The target is a 4-oxalocrotonate tautomerase-like domain-containing protein from Microbacteriaceae.

Target sequence: MPLVNVKLFEHRLREDPELAKRLAVAIDEVVAEHCTAPGGKRPDTWVTVEGVPREQWTFNGETR

Starting antibody Fv, with heavy chain (HC) and light chain (LC) each numbered sequentially: VH: EVQLLESGPGLVKPSQTLSLTCTVSGGSVSESFNYYSWIRQHPGKGLEWIGYIASTGNIQYNPSLKSRVAMSVDTSKNQFSLTLSSVTAADTAVYYCARQNIANLEKEIWGQGTLVTVSS VL: DIQMTQSPSSLSASVGDRVTIACRASQSINSYLNWYQQKPGKAPKLLIYAASLLGSGVPSRFSGSGSGTDFTLTISSVRPEDFATYFCQQTYSRIRTFGQGTKVDIK

Computed backbone of the complex, before any changes:
């Protein structure tokens, strides 16, 4: 059972209430294309989309 | 803007092979995450899915047509193609090509369709 | 094969009416259901994907609902440009299938 975790800036989820659903559905289809079992049945797939506050991100120690 | 256009003969004789090509413009057939599909519509009837070829090379065909159908992609000509062998009058239809980007499902691109008549 | 059955086969509506079209799958397809609009002489246009998400550039008067086997396309207030034939399609299976279509005519 595939599991895909997505973390992105929290405000993106707040500013676009349907973003998590659109993103999860697209990822689910990509997983199905690459991970479909013999006989053509798509895998049961978990996709989670998590907003992380911008101030809790750093790149090479710097907040951006 | 990506556009698709079907091309091929409008008239095919029974027992021959129907060959259609879909030309992609405004984009590349080599882009990842695409399904390149063929769909047909018999006169006065609904839509029948024929199959797709994915950017990965994976192919799926309608089981009712699987023994007679083949699909391919030609990256040098920016085209994808359909052949249907041993045609009969029952294969008379409007044939559509379509592209779905599976990373961006809200948008599908369809050609305008081309009528193929199978007749003596 | 997953069979998709639409009802009704046709209906008549006046401008401003609320229109609903049903689509039933022969087995559960979760939410892997698209809706298409087709006008005479034109290619189908995607309206709804994943049962409820609007296609690109589709007016908000169109909505989709359902999961499992029973799905509905709704036009909240029909406009002259909405008189067309509507098709559902399941995308759960890699072998796609369309419903037979529902023709919406002006009354």

All structures and binding outcomes here are computed, and none has been measured.

What happens when HC Thr56Ala is paired with LC Thr91Asp?

Prediction: The pair weakens binding relative to the starting design, our reference. Thr56 in CDR-H2 hydrogen-bonds to and packs against target Glu33, while Thr91 in CDR-L3 bonds through its backbone to target Arg42. The mutant cannot be placed reliably. Losing the Thr56 hydroxyl may matter, but either substitution could be responsible.

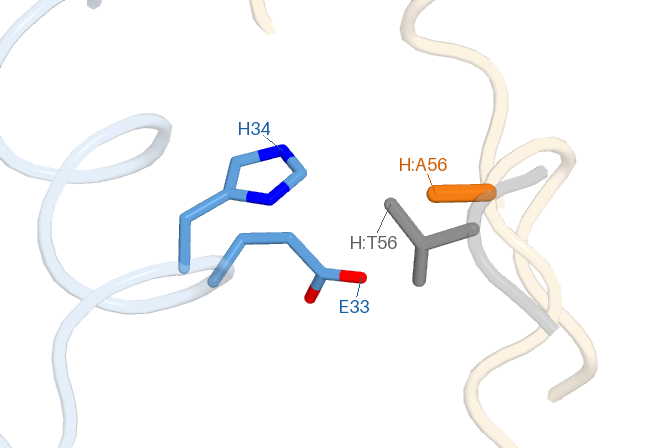
HC Thr56Ala near target Glu33 and His34, with the old side chain gray, the new one orange and target residues blue. Throughout, dashed lines are the polar contacts of just the one model drawn; the description keeps to bonds found in a majority of the models.

How does HC Tyr35His with HC Ala103Val fare?

Prediction: Binding is essentially unchanged. In CDR-H1, Tyr35 hydrogen-bonds to target Glu29 and Glu33, whereas the shorter histidine keeps only the Glu33 bond. Position 103 in CDR-H3 grazes target Ala26 and Val30 as either alanine or valine.

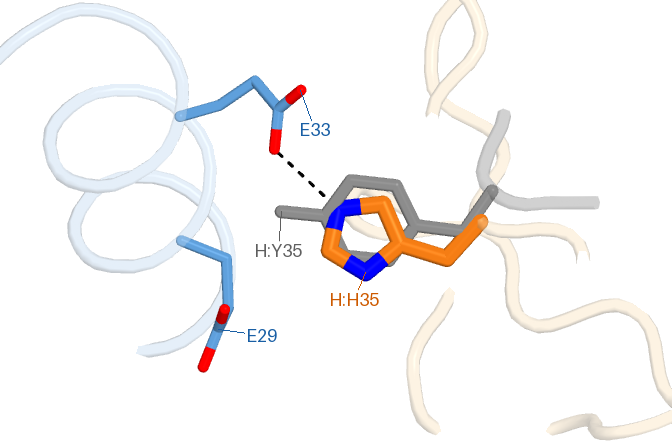
HC Tyr35His with target Glu29 and Glu33.

What about HC Ile102Asn together with LC Tyr92Asp?

Prediction: The calculation disfavors this mutant. Ile102 in CDR-H3 lies against target Glu29, Val30 and Glu33, and Tyr92 in CDR-L3 rests on target Arg42 and bonds to it through the backbone. No dependable pose emerges. A polar amide plausibly suits the Val30 patch poorly, though its effect is not isolated.

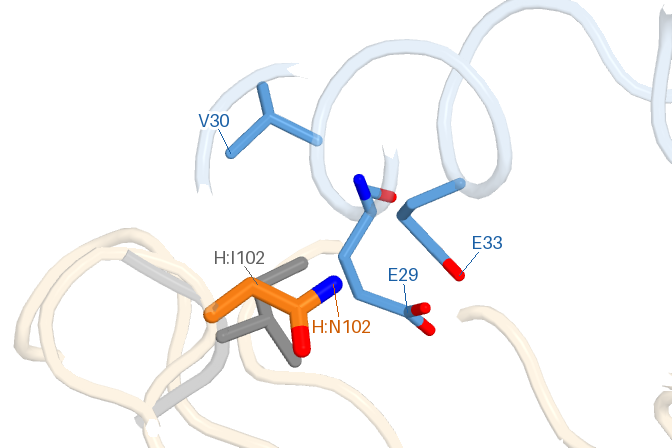
HC Ile102Asn, overlaid on the reference pose, with target Glu29, Val30 and Glu33.

Suppose we make LC Tyr32Arg and LC Leu53Glu?

Prediction: Binding weakens. Tyr32 in CDR-L1 hydrogen-bonds to target Asp28 and packs against it and Arg42. Leu53 in CDR-L2 leans on target Lys21 and Arg22. Each new charge has an opposite charge nearby, yet the pose is uncertain, so the original packing may be worth more.

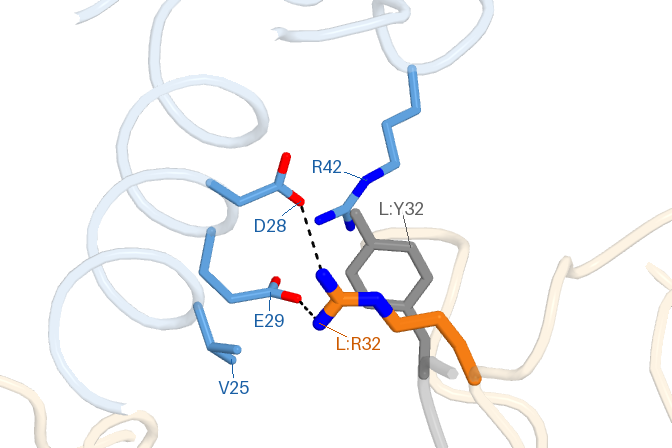
LC Tyr32Arg with target Val25, Asp28, Glu29 and Arg42.

What follows from HC Ala103Gly and LC Tyr92Val?

Prediction: Little changes. Gly103 still brushes target Ala26 but no longer Val30. Val92 only skims target Arg42, without the earlier packing or backbone bond, suggesting that the tyrosine ring is dispensable.

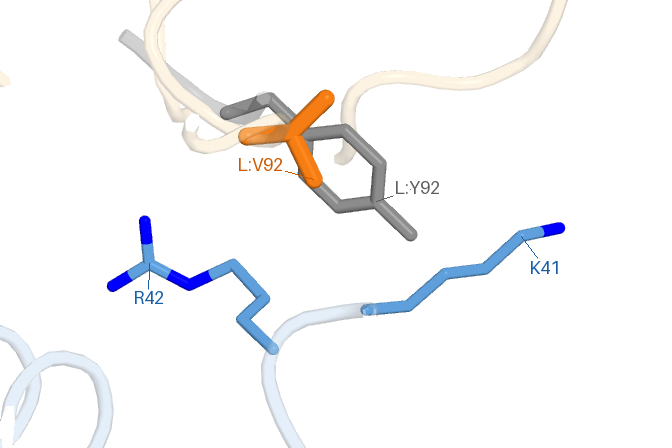
LC Tyr92Val with target Lys41 and Arg42.

And LC Tyr92Ser combined with LC Arg94Ala?

Prediction: The calculation is indifferent. Ser92 hardly reaches target Arg42. Arg94, also in CDR-L3, forms a salt bridge with target Glu33 and packs on Thr36, while alanine makes no stable contact. The contacts do not explain why these losses cost so little.

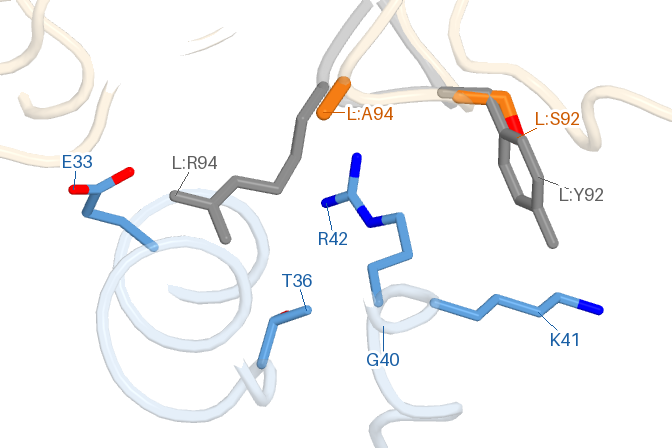
LC Arg94Ala and Tyr92Ser with target Glu33, Thr36, Gly40, Lys41 and Arg42.

Where do LC Tyr32Phe and LC Leu53Met leave us?

Prediction: Binding stays about level. Phe32 loses the hydrogen bond to target Asp28 but still packs on Asp28 and Arg42, and Met53 covers target Lys21 and Arg22 as leucine does. Nonpolar surface seems to count for more here than the hydroxyl.

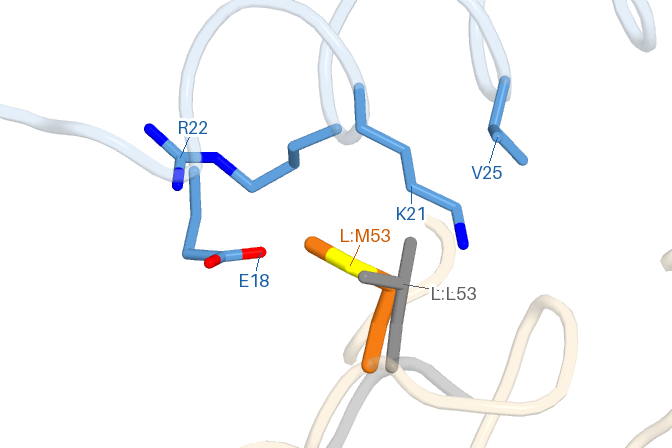
LC Leu53Met with target Glu18, Lys21, Arg22 and Val25.

What do HC Phe33Ser and LC Tyr49Asp do?

Prediction: They weaken binding. Phe33 in CDR-H1 covers target Val30, and the framework residue Tyr49 lightly touches target Arg22 and Val25. With both rings gone, the model finds no convincing placement. Either loss could explain this, as could an acid beside nonpolar Val25.

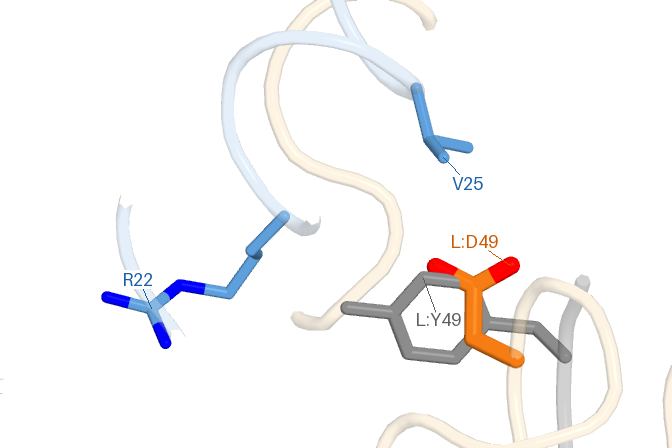
LC Tyr49Asp with target Arg22 and Val25.

How about HC Asn58Ser with LC Tyr49Val?

Prediction: This pair is disfavored by the calculation. Asn58 in CDR-H2 hydrogen-bonds to target Glu33, which serine may be too short to reach, but the pose is too uncertain to tell. Both mutants lacking Tyr49 do worse, hinting that it matters more than its light contact suggests.

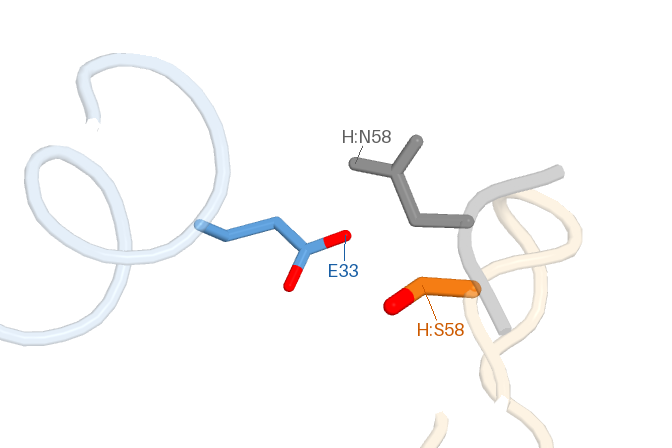
HC Asn58Ser with target Glu33.

What results from HC Tyr35Phe plus LC Tyr92Arg?

Prediction: There is no appreciable shift. Phe35 packs on target Glu33 but loses both hydrogen bonds, and Arg92 brings a like charge close to target Arg42. Meanwhile LC Arg94 gains bonds to the target backbone at Cys35 and Gly40, which may compensate.

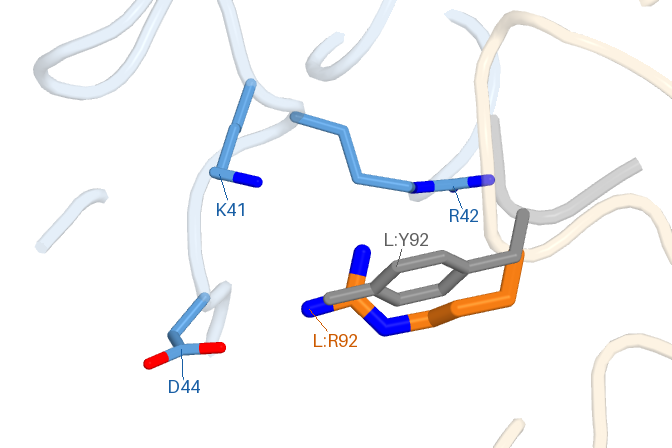
LC Tyr92Arg with target Lys41, Arg42 and Asp44.

What if we introduce HC Asn58Arg and LC Ser52Asp?

Prediction: Binding strengthens, and this mutant becomes the reference. Arg58 replaces a neutral hydrogen bond to target Glu33 with a salt bridge and a bond to that residue's backbone. In CDR-L2, Ser52 scarcely meets target Lys21, whereas Asp52 forms a salt bridge with it. Both substitutions complement a target charge, and either or both may supply the gain.

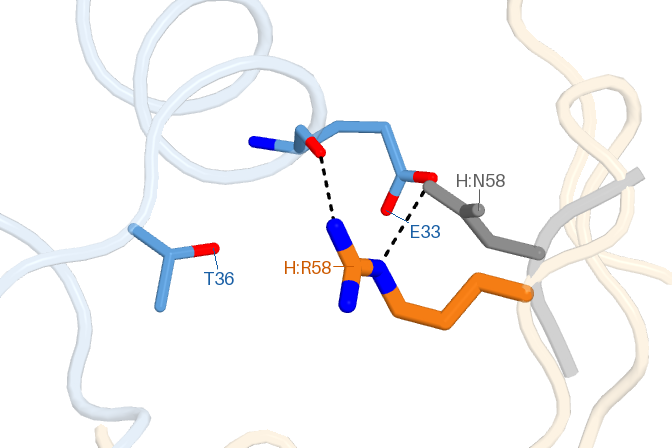
HC Asn58Arg with target Glu33 and Thr36.

From there, what do LC Leu53Asn and LC Arg96Thr bring?

Prediction: The calculation strongly disfavors them. Leu53 packs on target Lys21, and Arg96 in CDR-L3 forms a salt bridge with target Glu29. The mutant has no trustworthy pose, plausibly because it gives up a nonpolar contact and a charge pair at once.

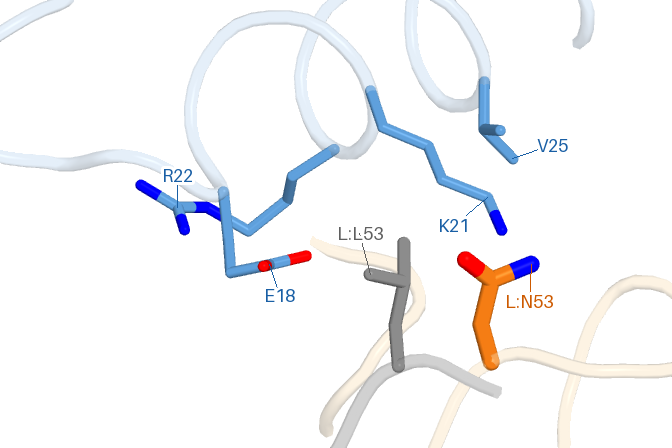
LC Leu53Asn with target Glu18, Lys21, Arg22 and Val25.

How do HC Thr56Ile and LC Arg96Phe compare with the reference?

Prediction: They weaken binding. Ile56 packs on target Glu33 and His34 but cannot hydrogen-bond, although HC Tyr52 picks up a bond to Glu33. Phe96 makes no lasting contact. LC Arg94 takes over the salt bridge to target Glu29, losing its bonds to target Ala32 and Thr36 and nearing the positive Arg42. That looks like a poor replacement for Arg96.

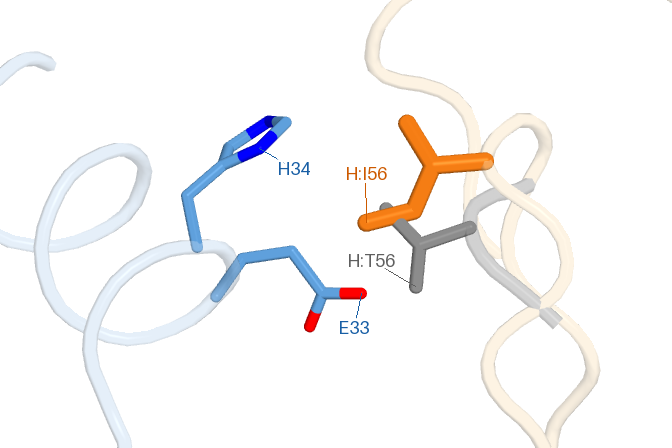
HC Thr56Ile with target Glu33 and His34.

What is the effect of HC Phe33Gln with HC Ile102Val?

Prediction: Binding is much the same. Gln33 loses target Val30, while Val102 keeps target Glu29 and Val30 but not Glu33. LC Arg94 drops its bonds to target Ala32 and Thr36. New hydrogen bonds from HC Tyr35 to Glu29 and HC Tyr52 to Glu33 may offset these losses.

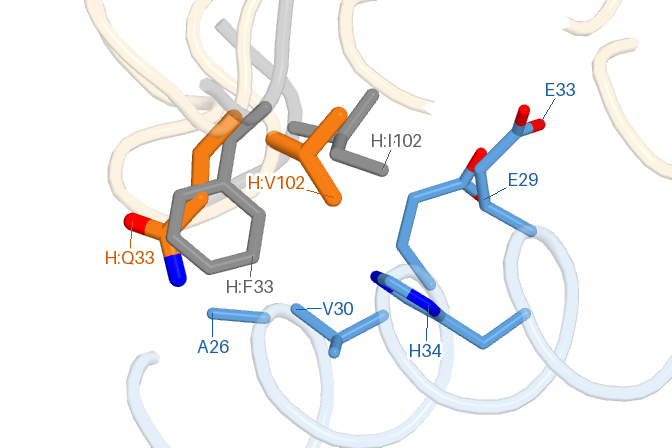
HC Ile102Val and Phe33Gln with target Ala26, Glu29, Val30, Glu33 and His34.

What about HC Tyr35Arg alongside HC Ile102Leu?

Prediction: The calculation strongly favors this pair, making it the new reference. Tyr35 in the outgoing reference contacts only target Glu33, but Arg35 forms salt bridges with both Glu29 and Glu33, neighbors on one helical face. Leu102 keeps isoleucine's contacts, and HC Tyr52 gains a bond to Glu33. Since histidine and phenylalanine at 35 brought no gain, the positive charge is the likeliest cause, though leucine may contribute.

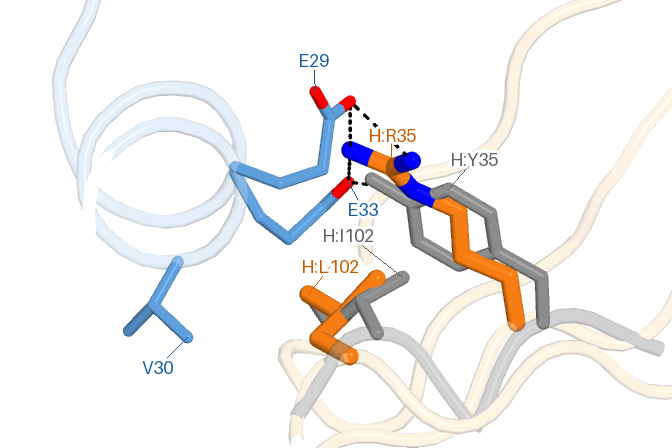
HC Ile102Leu and Tyr35Arg with target Glu29, Val30 and Glu33.

What comes of HC Leu105Phe and LC Arg94His?

Prediction: Binding weakens. In CDR-H3, Phe105 retains leucine's packing on target Val25 and Glu29 but loses Ala26. Arg94 now bonds to target Thr36 and the backbone of Ala32 and Cys35, whereas histidine only grazes that area. LC Tyr92 also slips off target Arg42. Alanine at 94 was tolerated earlier, so either arginine matters more in this setting or Phe105 carries the cost.

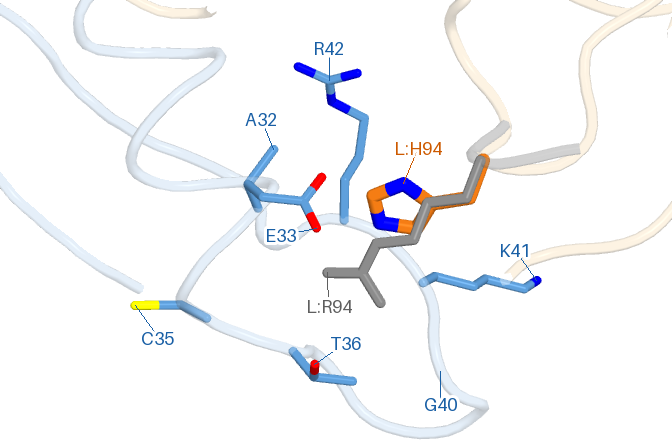
LC Arg94His with target Ala32, Glu33, Cys35, Thr36, Gly40, Lys41 and Arg42.

How do HC Thr56His and HC Ala103Leu fare?

Prediction: They strengthen binding, and both are kept. His56 preserves the hydrogen bond to target Glu33 and packs on it as well as His34, while Leu103 only brushes target Ala26 and Val30. HC Arg35 and Tyr52 gain packing on Glu33 and LC Arg94 bonds to its backbone, though HC Ala54 and Leu102 each lose a contact. Histidine may succeed by combining bulk with a hydrogen bond that alanine and isoleucine cannot make, but it is not tested alone.

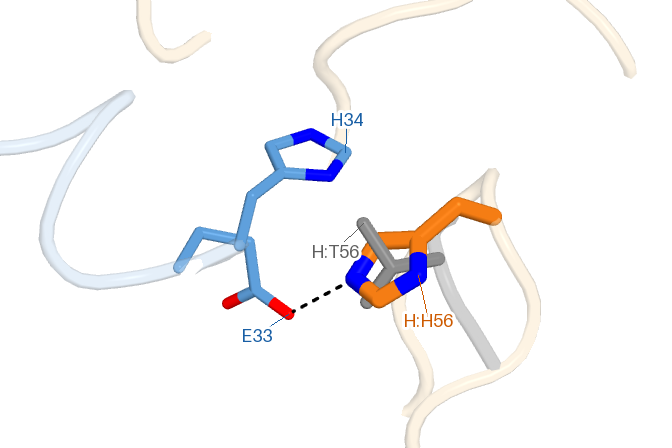
HC Thr56His with target Glu33 and His34.

This last mutant is the best overall. It carries HC Tyr35Arg, Thr56His, Asn58Arg, Ile102Leu and Ala103Leu, plus LC Ser52Asp. It is predicted to bind far more strongly than the start, with moderate confidence in the modelled interface.

Final design: VH: EVQLLESGPGLVKPSQTLSLTCTVSGGSVSESFNRYSWIRQHPGKGLEWIGYIASHGRIQYNPSLKSRVAMSVDTSKNQFSLTLSSVTAADTAVYYCARQNLLNLEKEIWGQGTLVTVSS VL: DIQMTQSPSSLSASVGDRVTIACRASQSINSYLNWYQQKPGKAPKLLIYAADLLGSGVPSRFSGSGSGTDFTLTISSVRPEDFATYFCQQTYSRIRTFGQGTKVDIK

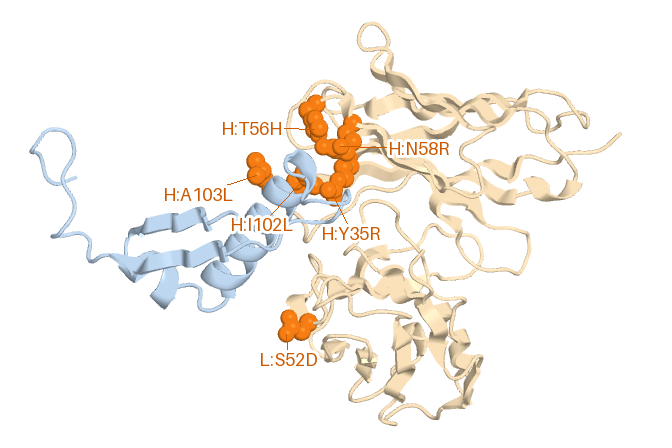
The final complex, with the target pale blue, the binder pale orange and side chains that differ from the start as orange spheres.

What, then, does this target want from a binder? The predictions chiefly favor positive charge around its helical Glu29 and Glu33, from arginines at HC 35, HC 58 and LC 96, with hydrogen-bonding rings at HC 52 and 56. They also favor an acid at LC 52 facing target Lys21, and keeping LC Arg94 by target Ala32 through Thr36. Nonpolar side chains suit HC 102 over target Val30, HC 105 over Val25 and LC 53 against Lys21, and an aromatic ring suits LC 32 against Asp28 and Arg42. HC 103 and LC 92 accept varied side chains.

The predictions argue against removing LC Arg96 or Tyr49, losing the hydrogen bond at HC 56, or putting polar or charged residues at HC 102 and LC 53 or arginine at LC 32. Because every substitution comes with a partner, each of these single-position preferences remains an inference.